# Sequence changes in a minibinder against single-stranded DNA-binding protein

The target is single-stranded DNA-binding protein, which coats and protects exposed DNA strands. The site spans a stretch of strand and loop and one face of a nearby helix. All structures and binding effects here are model predictions, not experimental findings.

Target sequence: MTGETIVTITGNLVADPEIRFTGKGTPVARFRVASTPRVYDRSTGQWTDGESLFITCTVWRHVAEHVCESLHSGMSVIVQGRLRQRTYTDGDGIKRTTFDLDADDVGLSLRHRIAYTDTTLPPALASPPAAPPRPEHAPAHGAPDHERRSRPQRHRGWAPVR

Starting design, a helical minibinder of 82 residues: ESAAARMARRYLGNSRRAIRMLRSLFRFGSGPRAIEEYLSALYEGLSPDRFEAIVDRASRELSPEERRALRRLVRRVRRAHR

Modelled complex:
Amino acid sequence: MTGETIVTITGNLVADPEIRFTGKGTPVARFRVASTPRVYDRSTGQWTDGESLFITCTVWRHVAEHVCESLHSGMSVIVQGRLRQRTYTDGDGIKRTTFDLDADDVGLSLRHRIAYTDTTLPPALASPPAAPPRPEHAPAHGAPDHERRSRPQRHRGWAPVR
Amino acid sequence: ESAAARMARRYLGNSRRAIRMLRSLFRFGSGPRAIEEYLSALYEGLSPDRFEAIVDRASRELSPEERRALRRLVRRVRRAHR
């Protein structure tokens, strides 16, 4: 082991993935995942939402292409990769620290949905009116930072406007 | 074949995806060569009307600087195809 921190996270995409190509033509895609744990409150006897974890995930090469073609905002995913700390200077000259996930793989979570493969239904004969089920919880969580996530970003890098 | 061209060919039947990817390439900061390869593959695979509709649609959400860059790249693509 090289001392890297490997994590697996689950959560929902907060927006559609973004993709670019490097100078050598390598695809790289970025997406942000919101993970909200359920926490048991012994004093009330109820399960409540804990504090959400938001993490930006990066994938490369064919995984980047597949993420962009397969995933969109709200989808529930499982992501595994290396947790990395990144420091940058924001537009006001202030140094900021963020944590990013350099992901090796991304999977669609089946906790709340049925998935279909090409070998099950030919695309031309699929039932066109049946939309894929939406995850029960994904579109409903209102992340507190809507305005920051919805603004177009022109800067290179992952410095969100927060 | 570049990854940009390969992805463009997959989107020839899906203008919505083609538009969204073109916007993403600018927003996420792709270099002009990759964007030009993407546009060239769309140009080769679509009717002129379809191609222009995608470019016009994508440009509506771009900044003035990005629109100028997009126009330059489209002119290059057209020139390369006569």

The target presents hydrophobic Ile19 and Phe21, flanked by acidic Asp16, Glu18, Glu65 and Glu69. Binder Met7, Met21 and Leu25 cover the hydrophobic pair, while binder Arg6, Arg10 and Arg20 form salt bridges around it. Each round alters the best design so far, called the template.

Round 1. The Ala3Ile + Arg27Pro variant is predicted to bind far worse than the template. Binder Ala3, in helix 1, rests against target Phe21 and Pro27, while binder Arg27, in helix 2, has no steady contact. The variant cannot be placed reliably. Isoleucine may crowd the interface and proline may break the helix, but their effects cannot be separated.

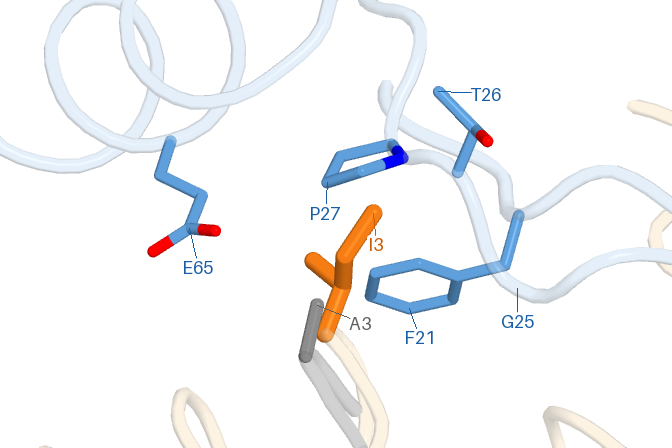
Ala3Ile is overlaid on the template's pose near target Phe21 and Pro27, with the old side chain gray, the new one orange and target residues blue. Here and below, any dashes link polar atoms that lie close in one sampled model; only those that persist from model to model count as bonds in the text.

Round 2. The model says Phe28Tyr + Ser63Thr leaves binding about the same, so the template stays. Binder Phe28 lies against target Glu18, Ile19, Arg20, Ala29 and Arg30, of which tyrosine keeps only Arg20. Binder loop position 63 has no steady contact in either form. The broad aromatic packing therefore seems to contribute little.

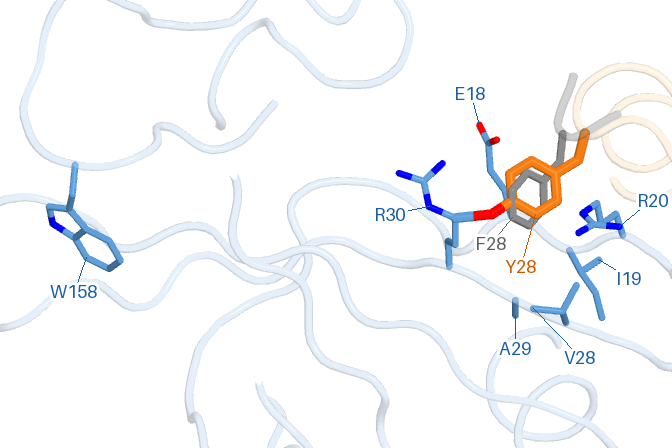
Phe28Tyr is shown with target Glu18, Ile19, Arg20, Ala29 and Arg30.

Round 3. Ser24Asn + Phe28Trp has essentially no predicted effect on binding and is not kept. Binder Asn24 retains serine's hydrogen bond to the target Ile19 backbone and also touches target Glu18. Tryptophan keeps phenylalanine's contacts and adds target Val28. Covering more of these strands apparently brings no benefit in itself.

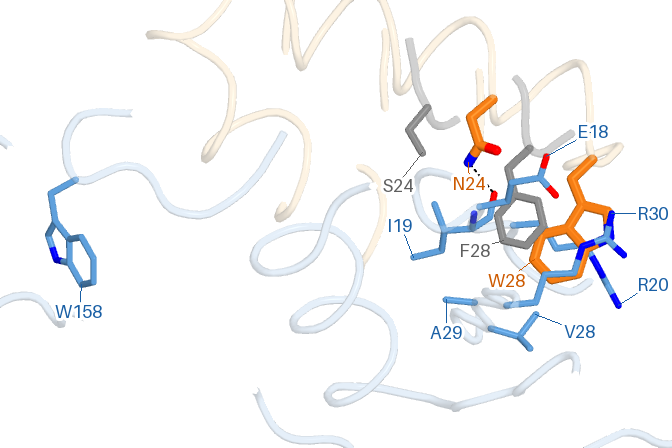
Ser24Asn + Phe28Trp is shown with target Glu18, Ile19, Arg20 and Val28.

Round 4. The Arg10His + Ser63Trp variant shows poorer predicted binding and is dropped. Binder Arg10 bridges from helix 1 to target Glu65 and Glu69, whereas binder Ser63 lies outside the interface. No dependable bound arrangement emerges. Histidine, shorter and mostly neutral, probably cannot replace the two salt bridges, although the tryptophan may also contribute.

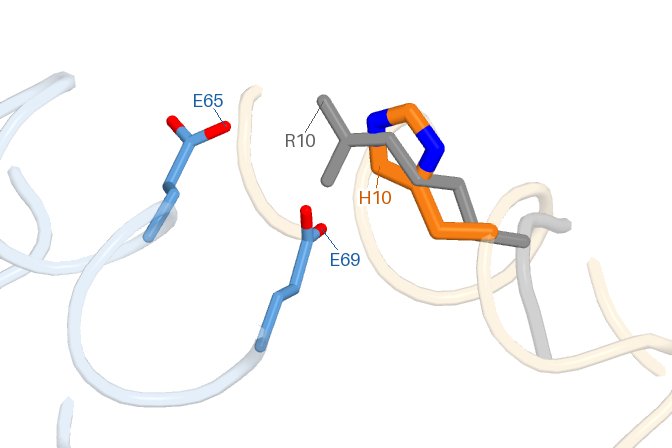
Arg10His is shown with target Glu65 and Glu69.

Round 5. The binding prediction for Arg17Tyr + Leu25Asp is a large loss. In binder helix 2, Arg17 hydrogen-bonds to the backbone of target Glu69, and Leu25 covers target Ile19 and Phe21. The variant's position is uncertain. It plausibly suffers from losing a positive charge beside the acidic helix, from putting a carboxylate on a hydrophobic patch, or from both.

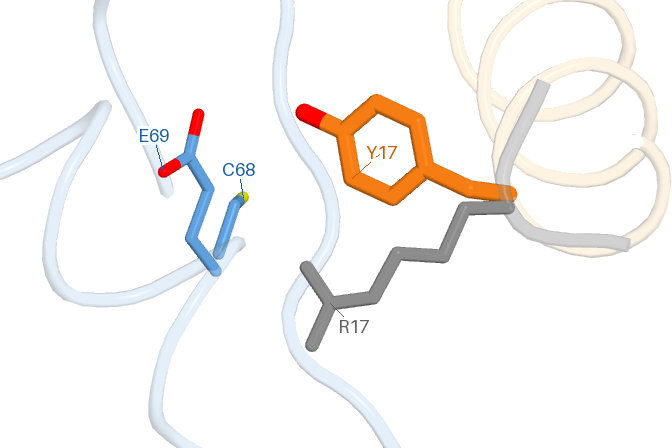
Arg17Tyr is overlaid on the template's pose beside target Cys68 and Glu69.

Round 6. Incorporating Ala4Phe + Arg10Leu is expected to reduce affinity sharply. Binder Ala4 sits against target Phe21, where a ring may not fit, and leucine cannot form arginine's salt bridges with target Glu65 and Glu69. The model finds no convincing complex. Together with round 4, this suggests that binder Arg10 matters, though neither round isolates it.

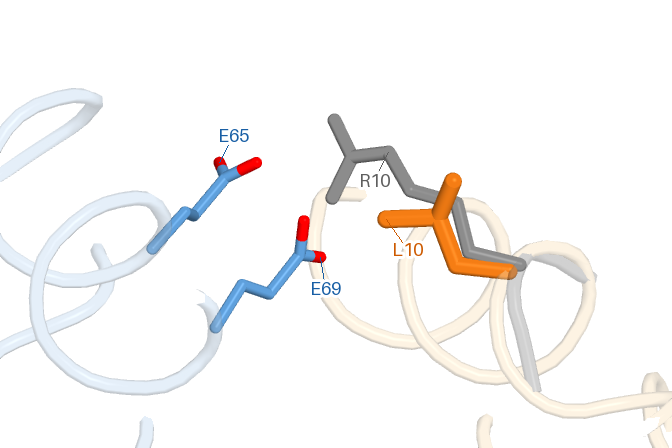
Arg10Leu is overlaid on the template's pose beside target Glu65 and Glu69.

Round 7. The Phe28Gln + Gly31Ala variant is predicted to bind better and becomes the template. Binder Gln28 keeps contact with target Glu18, Ile19 and Arg20 but gives up Ala29 and Arg30. In the binder's adjoining loop, Gly31 only grazes target Phe21, whereas Ala31 forms a backbone-to-backbone hydrogen bond with it. Binder Ser24 also gains a hydrogen bond to target Glu18. Alanine may steady the loop, and glutamine may suit its charged neighbors, but neither can be credited alone.

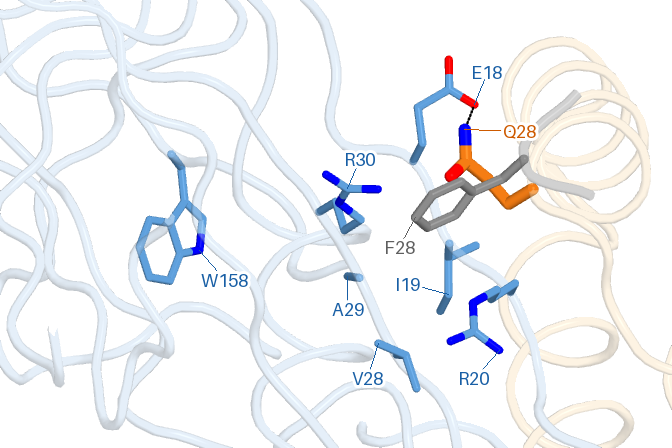
Phe28Gln is shown with target Glu18, Ile19, Arg20, Ala29 and Arg30.

Round 8. The model says Met7Arg + Arg20Tyr + Met21Phe + Gln28Arg greatly weakens the interface. In the template, both methionines cover target Ile19 and Phe21, binder Arg20 pairs with target Asp16, and binder Gln28 touches target Arg20. The variant has no reliable placement. Possible causes include charge and bulk in the hydrophobic center, a lost salt bridge, and repulsion between binder Arg28 and target Arg20.

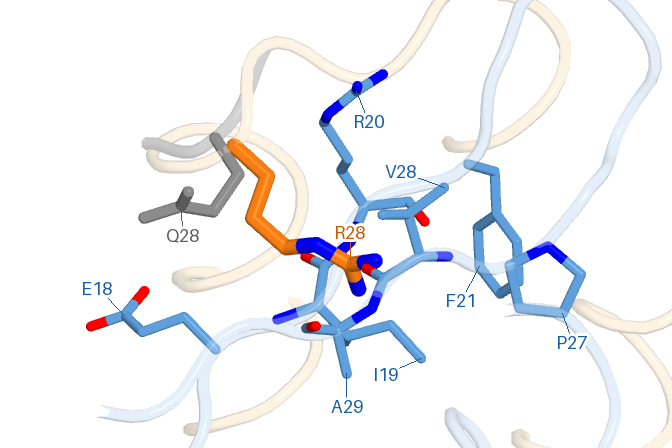
Gln28Arg is overlaid on the template's pose near target Glu18, Ile19, Arg20 and Phe21.

Round 9. Ala3Leu + Tyr11Ile + Arg17Met + Leu25Phe is computed to be strongly unfavorable for binding. Binder Tyr11 and Arg17 both meet target Glu69, and their replacements offer it no polar group. Binder positions 3 and 25 both grow beside target Phe21 and may crowd it. These explanations are tentative because the variant's bound geometry is unresolved.

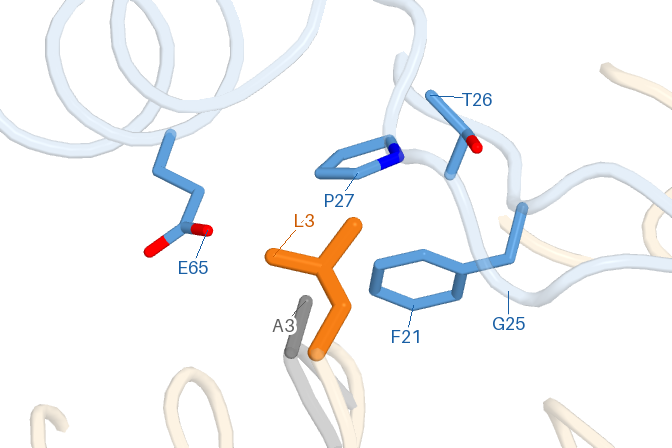
Ala3Leu is overlaid on the template's pose near target Phe21 and Pro27.

Round 10. The Leu25Ala + Pro48Glu + Ser63Asn + Arg75Ala variant shows better predicted binding, and all four changes enter the template. Binder Leu25 touches target Ile19, Arg20 and Phe21, while alanine touches only Phe21. The binder shifts, bringing its Met7 and Met21 onto target Cys68. Binder Met21 leaves target Phe21, and binder Ser24 and Arg27 lose polar bonds to target Glu18. The smaller side chain may permit this reseating. The other three positions make no steady target contact but could act through the binder's fold.

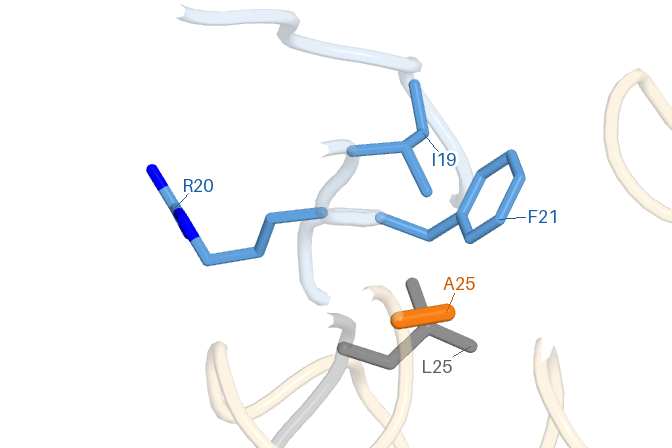
Leu25Ala is shown with target Ile19, Arg20 and Phe21.

Round 11. The binding prediction for Tyr11Phe + Ala31Thr is roughly no change, and the template stands. Binder Phe11 rests on target Glu69, which tyrosine only brushes, while binder Thr31 loses the backbone hydrogen bond to target Phe21. The binder moves, and its Arg17 gains a hydrogen bond to the target Cys68 backbone. These gains and losses may cancel.

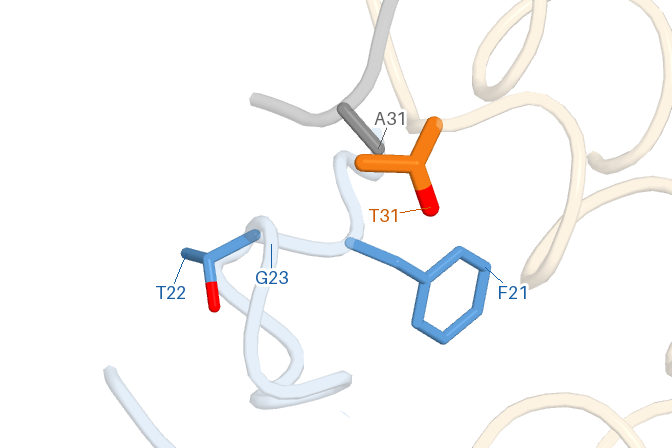
Ala31Thr is shown with target Phe21, Thr22 and Gly23.

Round 12. Incorporating Tyr11Phe + Arg20Leu + Ala25Tyr + Arg33Lys is expected to lower affinity greatly. No trustworthy complex is obtained. Binder Phe11 is tolerated in round 11, and binder Arg33 has no steady contact, so the other changes are likelier causes. Leucine removes the salt bridge to target Asp16, and tyrosine puts a large ring where alanine meets target Phe21.

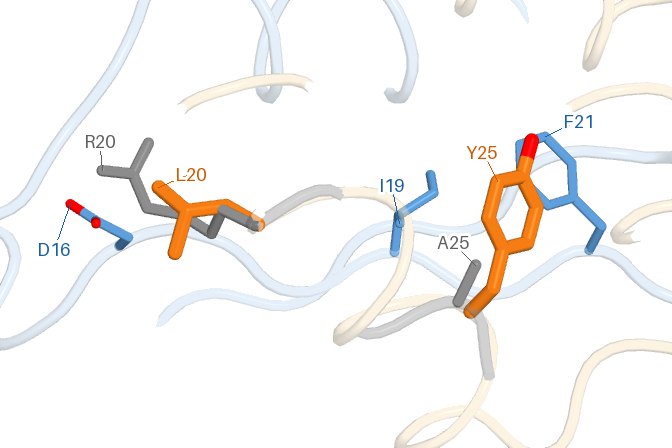
Arg20Leu + Ala25Tyr is overlaid on the template's pose near target Asp16, Ile19 and Phe21.

Round 13. The Tyr11Ser + Ala34Ser variant is predicted to bind better than the template and replaces it. Binder Ser11 gives up tyrosine's marginal contacts with target Cys68 and Glu69. Binder Ser34, in helix 3, touches target Phe21 as alanine does. The binder shifts, and its Met7 trades target Cys68 for Glu69. These contacts do not clearly explain the gain.

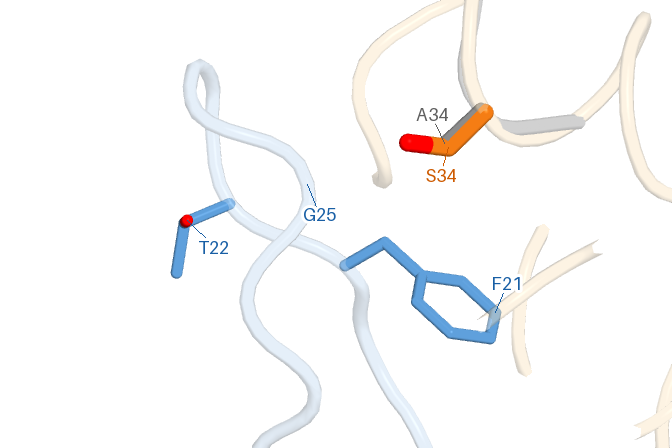
Ala34Ser is shown near target Phe21, Thr22 and Gly25, with the earlier binder overlaid on the new pose.

Round 14. The model says Arg50Glu + Arg82Gln leaves binding much as it is, and the pair is not kept. Binder position 50, in helix 4, and position 82, at the chain's end, have no steady target contact before or after. Charge at these positions seems to matter little.

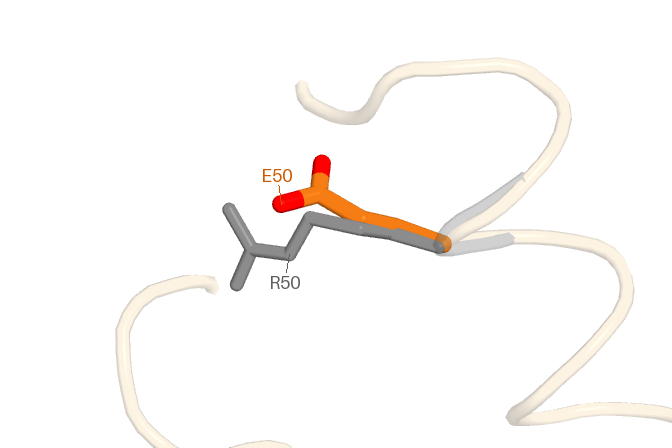
Arg50Glu is shown with no target residue near enough to draw.

Round 15. Met7Tyr + Met21Leu is computed to be highly unfavorable for binding. Binder Tyr7 gains a hydrogen bond to the target Glu65 backbone but loses methionine's contact with target Phe21. Binder Leu21 scarcely reaches target Ile19 and Cys68, which methionine covers, and the binder shifts. The new bond apparently cannot make up for looser hydrophobic packing.

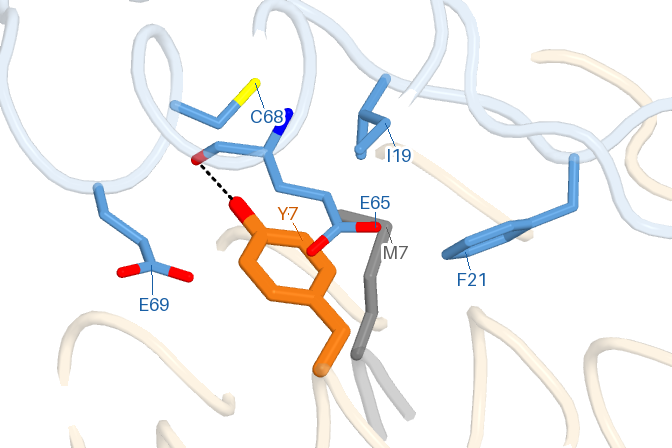
Met7Tyr is shown with target Ile19, Phe21, Glu65, Cys68 and Glu69.

The best design is the template from round 13, carrying Tyr11Ser + Leu25Ala + Phe28Gln + Gly31Ala + Ala34Ser + Pro48Glu + Ser63Asn + Arg75Ala. It is predicted to bind far better than the starting design, and its interface is modelled with confidence.

Final sequence: ESAAARMARRSLGNSRRAIRMLRSAFRQGSAPRSIEEYLSALYEGLSEDRFEAIVDRASRELNPEERRALRRLVARVRRAHR

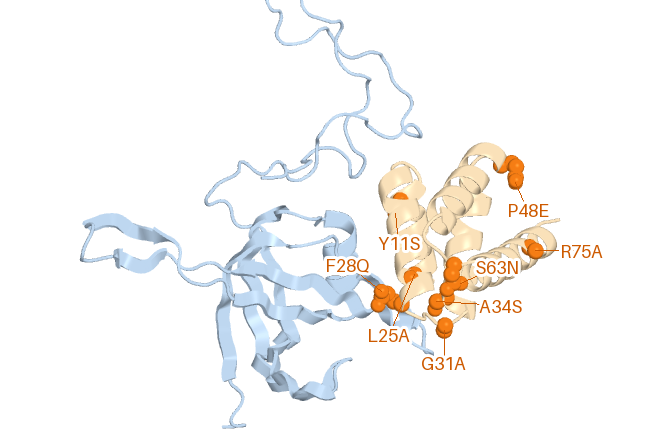
The final complex is shown with the target pale blue, the binder pale orange and side chains that differ from the start as orange spheres.

Against this target, the predictions favor a flexible hydrophobic center bordered by positive charge. Binder Met7 and Met21 together cover target Ile19, Phe21 and Cys68. Binder Arg6, Arg10 and Arg17 engage the target helix at Glu65 and Glu69, and binder Arg20 pairs with target Asp16. Binder Ser24, Ser30 and Ala31 hydrogen-bond to the target backbone at Ile19 and Phe21.

The predictions also favor small side chains at binder positions 3, 4, 25 and 34, around target Phe21, while binder positions 11 and 28 need no aromatic ring. Because every round combines changes, these preferences are inferences. They argue against replacing the central methionines or the interface arginines, putting a ring or a negative charge at binder position 25, crowding target Phe21, or placing proline in binder helix 2.